The starting design is a helical minibinder of 64 residues. Its first and third helices rest against a largely helical surface of the target, the hybrid sensory histidine kinase TorS from Enterobacteriaceae.

Target sequence: MIGFSAHVIDETLRQRTSSLFRGIIPKPVPREVLGQLLAHYLQLQVNNDQSLDVSQLNEDAQLMGTEKIHEWLVLFTQHALPLLDEIDIARASQDSEKIKRAAHQLKSSCSSLGMHIASQLCAQLEQQPLSAPLPHEEITRSVAALEAWLHKKDLNAI

Starting design: SSEEEFLRDLIKIAYKMLKKMKSKKQKKIKKEAYKIIDRIKKEKNVFLAVQELIKLLRFLKKYQ

The predicted pose of the binder on its target:
Amino acid sequence: MIGFSAHVIDETLRQRTSSLFRGIIPKPVPREVLGQLLAHYLQLQVNNDQSLDVSQLNEDAQLMGTEKIHEWLVLFTQHALPLLDEIDIARASQDSEKIKRAAHQLKSSCSSLGMHIASQLCAQLEQQPLSAPLPHEEITRSVAALEAWLHKKDLNAI
Amino acid sequence: SSEEEFLRDLIKIAYKMLKKMKSKKQKKIKKEAYKIIDRIKKEKNVFLAVQELIKLLRFLKKYQ
Repeated sequence: MIGFSAHVIDETLRQRTSSLFRGIIPKPVPREVLGQLLAHYLQLQVNNDQSLDVSQLNEDAQLMGTEKIHEWLVLFTQHALPLLDEIDIARASQDSEKIKRAAHQLKSSCSSLGMHIASQLCAQLEQQPLSAPLPHEEITRSVAALEAWLHKKDLNAI
Repeated sequence: SSEEEFLRDLIKIAYKMLKKMKSKKQKKIKKEAYKIIDRIKKEKNVFLAVQELIKLLRFLKKYQ
């Protein structure tokens, strides 16, 4: 369903989603990632514990503050987007070694932000680079969930 | 770069935590943590250095 909607994302949707991600993802987001992010943002429950390790994130917030977690999320997306693009290109060219290296890096990065489901998908991709499910949708979902968690923390601090 | 500035900020948090560790029982852990920070500072991949530093911060929190 979401795949059929990706190319029908119109300019209004791009403008709203681009504005949403400017403070978090300073580079233009690929259309496929943009559609996935928007769909998950509109449909996700704000506190989906299956997508995020909220307990670890709460401890991290006590340790370094939510502003530092937000900065880390920005850095994560700047590194994750090129790796996801690299996986798409390498999958199409059947370059197993590039997929394994990119998946390995994403696995660690996702884990560092409590995105354990996404990390597990990256681990599967590392083991079966040409056939395992791609992590793009789950990473998109996890980023949206982390943004919602950060916004909830800001509202409660007021 | 913004990545390098972020790393420096987290290193400051780690040093602040280590300075609060005054127990003689914590002396060996404190010494090893300083060594880990020194290795993190030498890491050319700043993104990897941040990941390792976050792991260290979580470890040190358990000893506060």

All structures and binding effects described here, however plausible, are computed predictions and have not been measured.

From the binder's first helix, Glu3 and Phe6 lie by the target's Leu75, Asp9 forms a salt bridge with its Lys68, and Leu10, Ile13 and Met17 cover its Leu63 and Met64. From the third helix, Phe47, Val50, Gln51 and Ile54 gather around the target's Trp72, while Leu57 and Lys61 touch its Leu63 and Arg58 pairs with its Asp60. Each mutant below changes one binder residue in the incumbent, meaning the best design so far.

What does Phe6Glu do in the first helix? Predicted binding is greatly reduced. The phenylalanine lies against the target's Lys68, Glu71, Trp72 and Leu75. The glutamate makes a hydrogen bond to the backbone of Trp72, but it gives up most of that packing and brings its negative charge close to Glu71. Charge repulsion and the cost of putting a carboxylate in a partly oily site probably outweigh the new bond. The starting design remains the incumbent.

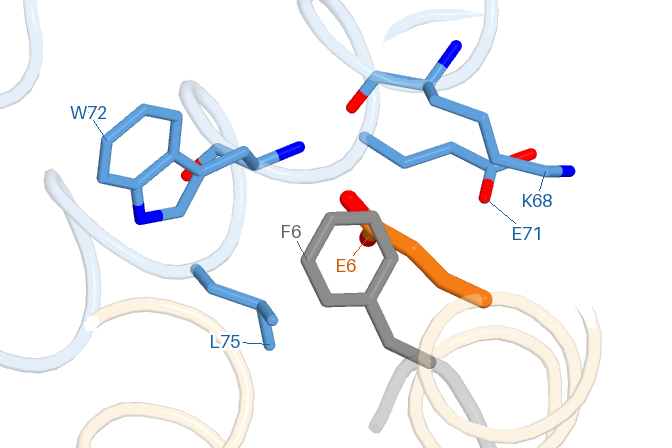
Phe6Glu beside the target's Lys68, Glu71, Trp72 and Leu75, with the old side chain in gray, the new one in orange and target residues in blue. Each close-up shows one of several predicted models, with close polar atoms joined by dashes; some don't hold up in repeat predictions, and the text doesn't count them.

How does Leu57Tyr fare in the third helix? It comes out far behind in the prediction. The leucine touches the target's Leu63, and the tyrosine reaches Met64 as well. Elsewhere, however, the binder's Phe6 loses touch with the target's Leu75. A large, rigid ring may fit poorly here and disturb how the helices sit, so reaching more of the target is no guarantee of a better design.

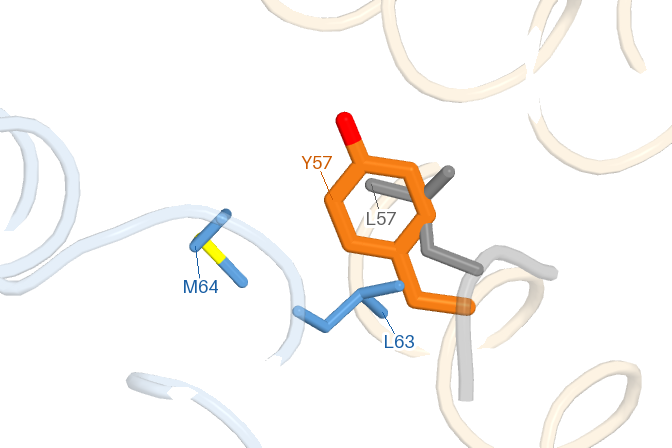
Leu57Tyr with the target's Leu63 and Met64.

What about Leu57Ala at the same position? This mutation also brings a large drop in predicted binding. Alanine still touches the target's Leu63, so the contacts alone do not explain the loss. With both a larger and a smaller residue faring badly, the likely reading is that leucine's size and shape matter, either for filling the interface or for supporting the binder's own fold. Leu57 stays.

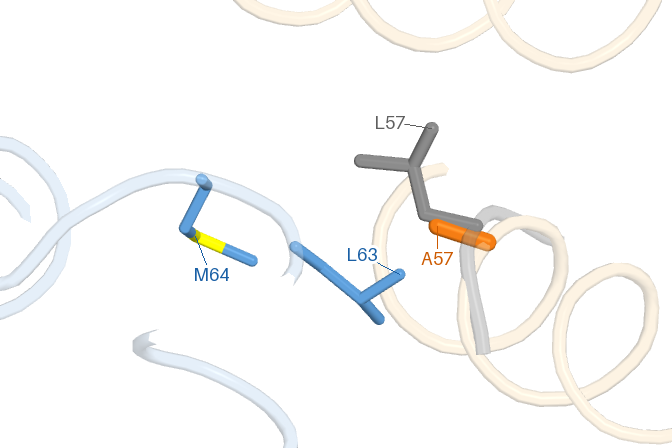
Leu57Ala next to Leu63 and Met64 of the target.

What follows from Glu3Ala, near the binder's N-terminus? Predicted binding is essentially unchanged. Alanine keeps the contact with the target's Leu75 but cannot make the glutamate's hydrogen bond to His79, and a few contacts of the binder's Phe47 and Gln51 also lapse. The bond to His79 seems to be worth little, as is common where water can supply the same partners. With nothing gained, the incumbent keeps Glu3.

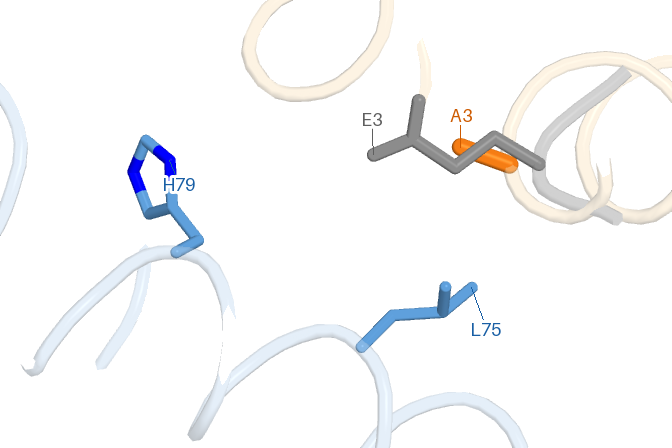
Glu3Ala with the target's Leu75 and His79.

Does Phe47Tyr make a difference? Predicted binding is improved, and this mutant becomes the incumbent. Like the phenylalanine, the tyrosine lies against the target's Leu75, Phe76, His79 and Ser109. Its contact with Trp72 drops away, as do those of the binder's Val50 and Gln51, so the gain is not evident from the packing. One possibility is that a side chain with a polar tip is better suited to a site bordered by histidine and serine.

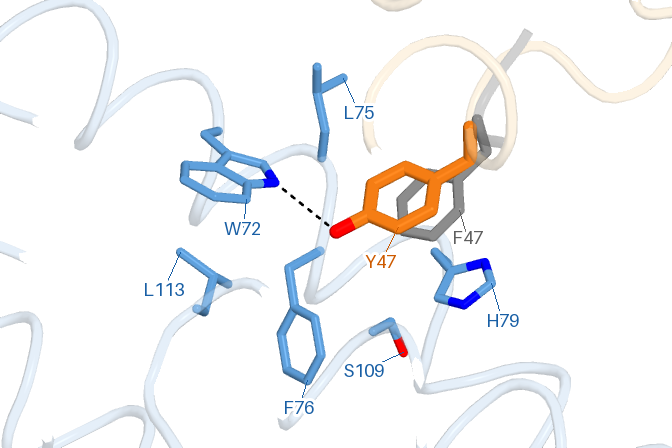
Phe47Tyr among the target's Trp72, Leu75, Phe76, His79, Ser109 and Leu113.

What happens with Asp38Glu, in the second helix? The prediction puts it about level with the incumbent. Neither residue makes a lasting contact with the target, and the mutation keeps the charge while adding only a methylene group. There is little here for the interface to respond to, and Asp38 is retained.

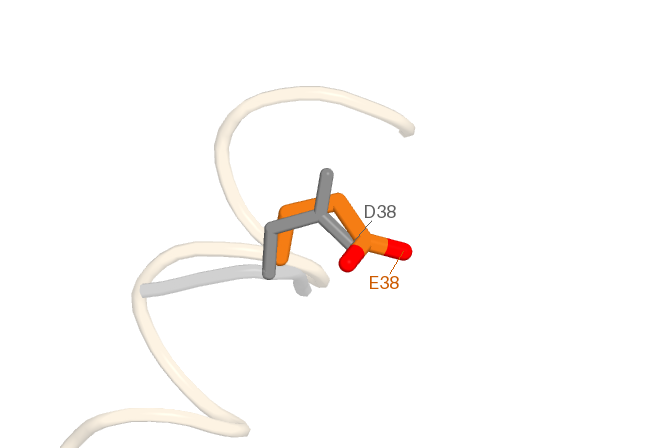
Asp38Glu, with no target residue near enough to be drawn.

How does the design respond to Tyr47Glu? Predicted binding stays about the same. The glutamate touches only the target's His79, giving up the tyrosine's packing on Leu75, Phe76 and Ser109. Nearby, the binder's Gln51 picks up a contact with the target's Ser108 and loses its hydrogen bond to the backbone of Ser109. The ring's broad packing appears dispensable, which fits the idea that polarity is what helps at this position. The incumbent still carries Tyr47.

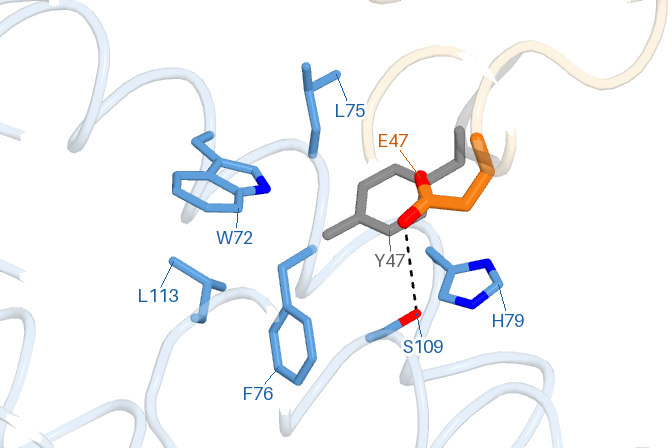
Tyr47Glu with the surrounding target residues, including Leu75, Phe76, His79 and Ser109.

Where does Ile54Gly leave the design? It comes out behind in the prediction. Isoleucine presses against the target's Trp72, whereas glycine, with no side chain, scarcely reaches it. The binder's Val50 regains contact with that tryptophan and some hydrogen bonds rearrange, but this does not make up the difference. The loss probably reflects missing nonpolar bulk, glycine's tendency to loosen a helix, or both.

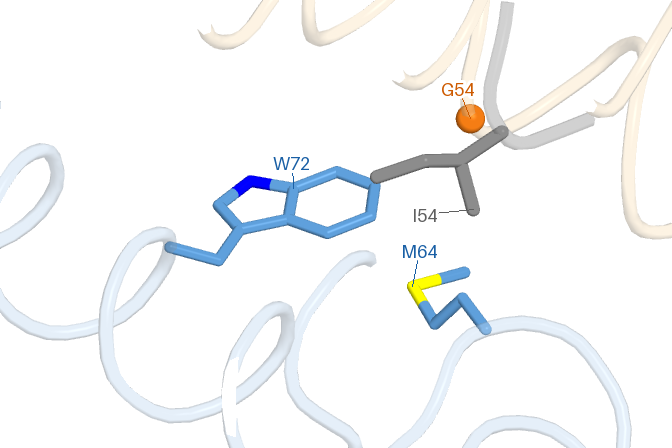
Ile54Gly beside the target's Met64 and Trp72.

What is the effect of Arg58Asp? Predicted binding falls sharply. The arginine forms a salt bridge with the target's Asp60, rests against Gln56 and donates a hydrogen bond to the backbone of Ser112. Aspartate does none of this and sets a negative charge near Asp60. The binder's Leu10 also comes away from the target's Met64. Repulsion is a likely contributor, though this mutant cannot separate it from the loss of the arginine's own interactions.

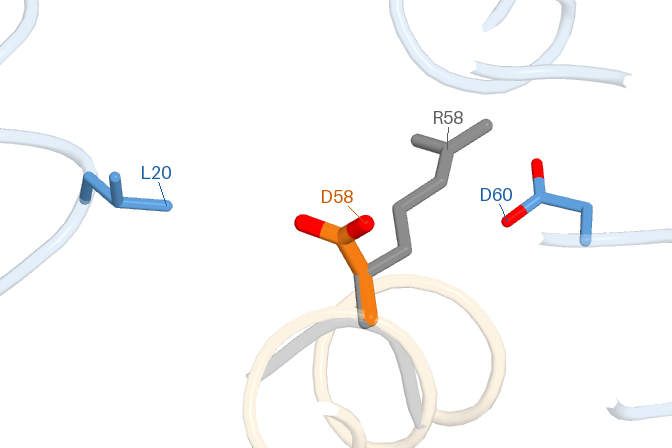
Arg58Asp with the target's Leu20 and Asp60, the old binder laid onto the new pose.

How does Phe6Tyr compare with the incumbent? Its predicted binding is reduced. The tyrosine keeps the packing on the target's Lys68, Glu71, Trp72 and Leu75 and adds a hydrogen bond to the backbone of Lys68. Yet the binder moves to a different position, and its Gln51 loses the bond to the backbone of the target's Ser109. The site may have little room for an added hydroxyl, or little tolerance for its polarity. The same chemical change that helps at binder position 47 is unfavorable here.

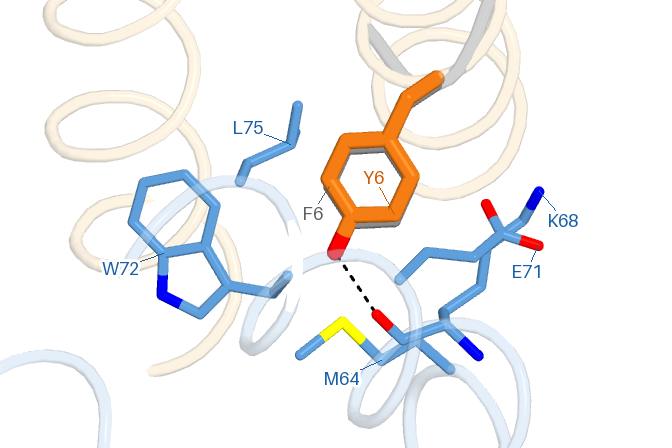
Phe6Tyr near the target's Met64, Lys68, Glu71, Trp72 and Leu75, with the old binder superimposed on the new pose.

And what does Arg58Ala do? The mutant finishes far behind in the prediction. Alanine holds no steady contact with the target, so the links to Gln56, Asp60 and Ser112 all disappear, and the binder shifts on the surface. Since this mutation introduces no negative charge, repulsion is not needed to produce a large loss. The arginine itself appears to anchor this end of the interface, and it stays.

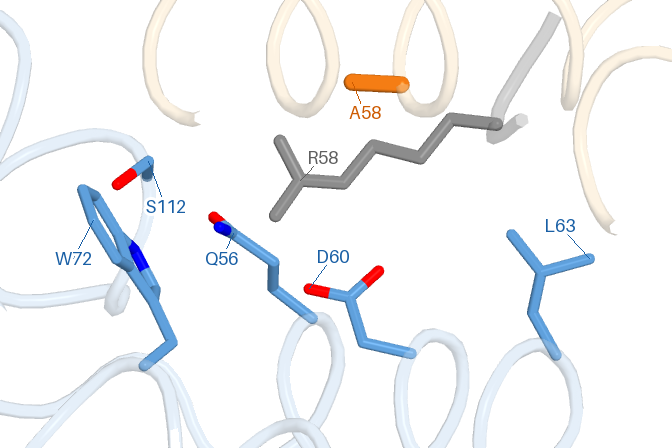
Arg58Ala with the target's Gln56, Asp60, Leu63, Trp72 and Ser112.

Does Ser2His change the prediction? Hardly at all: predicted binding matches the incumbent's closely. The serine only grazes the target's Leu75 and Gln78, and the histidine just brushes Leu75. At the tip of the helix, a larger side chain presumably has room to point into solvent. The mutation is not carried forward.

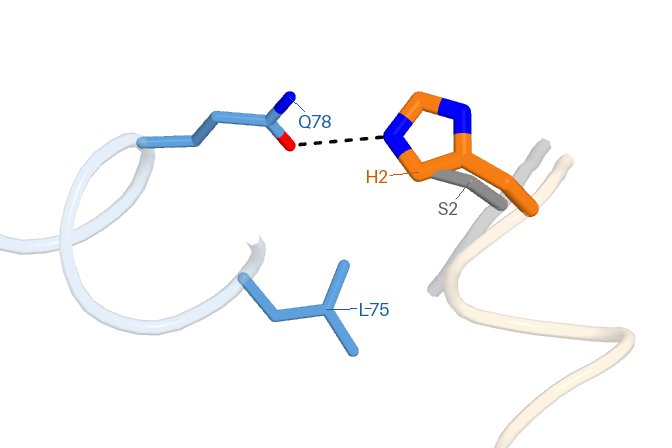
Ser2His near the target's Leu75 and Gln78.

What comes of Tyr47Gln? It lands neither ahead nor behind in the prediction. Glutamine behaves as glutamate does, keeping only the contact with the target's His79 and producing the same rearrangement of the binder's Gln51. Charge therefore seems to matter little here. Tyrosine, glutamate and glutamine differ in shape but share a polar end, which phenylalanine lacks. Tyr47 remains in place.

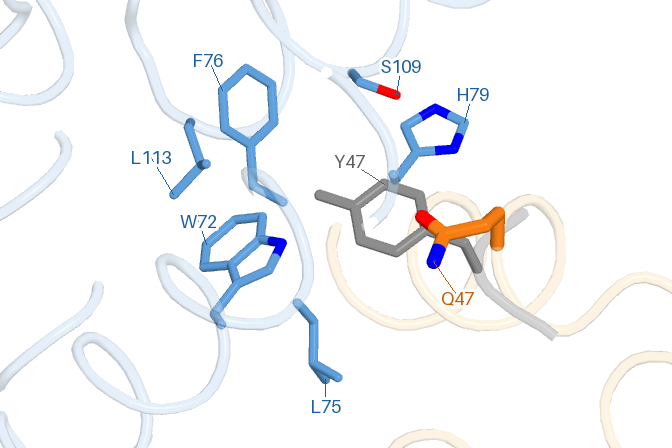
Tyr47Gln amid target residues that include Leu75, Phe76, His79 and Ser109.

How does Phe6Arg turn out? Predicted binding is severely reduced. The phenylalanine's seat against the target's Lys68, Glu71, Trp72 and Leu75 gives way to a complex too uncertain for its contacts to be read. Arginine could in principle pair with Glu71, but it would also lie near Lys68 and the nonpolar faces of Trp72 and Leu75. Both charge signs now fare badly, suggesting that this site is a poor home for a charged group.

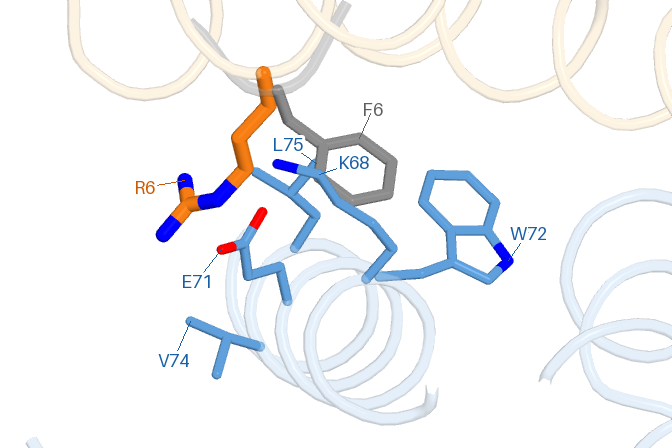
Phe6Arg with the target's Lys68, Glu71, Trp72, Val74 and Leu75.

What does Phe6Val bring? It comes out ahead in the prediction and takes over as the incumbent, with Tyr47 retained. Valine touches only the target's Lys68, shedding the ring's contacts with Glu71, Trp72 and Leu75. Meanwhile, the binder's Val50 and Gln51 settle against the target's Trp72, and Tyr47 forms a hydrogen bond with its Ser109. These same gains accompany the unfavorable Phe6Tyr, so they cannot be the whole explanation. Taken together, the mutants at this position suggest that a compact, nonpolar residue fits best, perhaps because it eases crowding without burying a polar group.

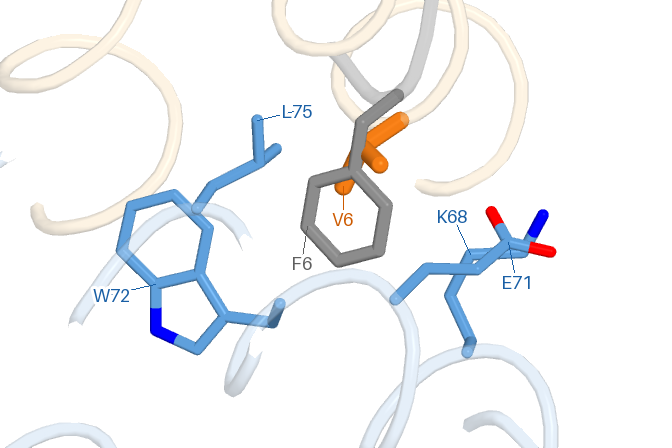
Phe6Val beside the target's Lys68, Glu71, Trp72 and Leu75.

What is the result of Glu3Tyr? Predicted binding drops a long way. In this incumbent the glutamate touches only the target's Leu75, while the tyrosine extends to Trp72 as well. The binder's Val6 gains a contact with Leu75, but Tyr47 loses its own. The new ring may intrude on space used by the third helix. Alanine's earlier neutral result is consistent with a position that contributes little but can get in the way, and Glu3 is kept.

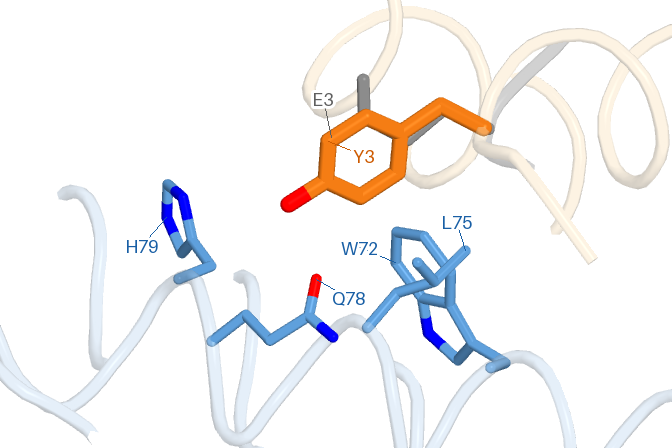
Glu3Tyr with the target's Trp72, Leu75, Gln78 and His79.

How does Glu5Lys affect the design? Predicted binding is about as it was. The glutamate has no persistent contact with the target. The lysine forms a salt bridge with the target's Glu71 but also approaches its positively charged Lys68. Attraction and repulsion may cancel, or both may be weak at this exposed edge. The incumbent stands.

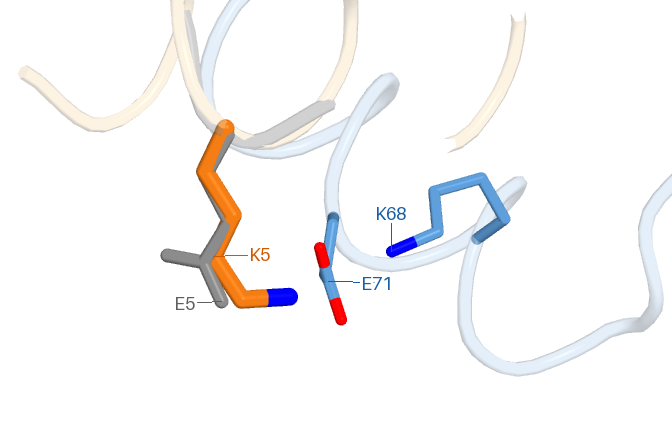
Glu5Lys with the target's Lys68 and Glu71.

The best design overall carries Phe47Tyr and Phe6Val. It comes out far ahead of the starting design in the prediction, and its interface is modelled with confidence.

Final design: SSEEEVLRDLIKIAYKMLKKMKSKKQKKIKKEAYKIIDRIKKEKNVYLAVQELIKLLRFLKKYQ

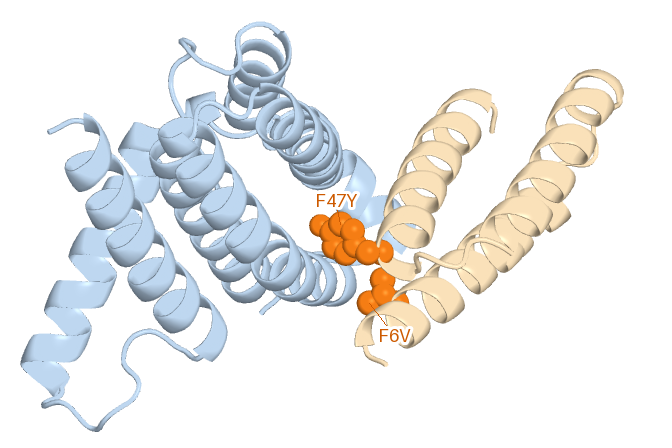
The whole final complex, with the target in pale blue, the binder in pale orange and the side chains that differ from the start as orange spheres.

Against this target, the predictions favor a binder whose third helix supplies a charged anchor and well-fitted nonpolar packing. Arginine at binder position 58 pairs with the target's Asp60 and, in the final model, bonds to the backbone of Ser111 and Ser112; removing or reversing it is very costly. Isoleucine at position 54 covers the target's Met64 and Trp72 and is preferred to glycine. Leucine at position 57 is strongly preferred to alanine or tyrosine, although it makes no steady target contact in the final model and may act by supporting its neighbors. Position 47, by the target's His79 and Ser109, appears to want a polar tip, with tyrosine, glutamate and glutamine doing about equally well.

On the first helix, the predictions favor a small nonpolar residue such as valine at position 6, and disfavor charged residues or tyrosine there. Position 3 tolerates alanine, but a bulky tyrosine is best avoided. The binder's Asp9 pairs with the target's Lys68, and Leu10, Ile13 and Met17 cover its Leu63 and Met64, though no mutant tests their importance. Positions 2, 5 and 38 are indifferent to the mutations tried. Throughout, an extra contact or hydrogen bond is a poor guide to predicted binding, and what seems to count is whether a side chain's size and polarity suit its place.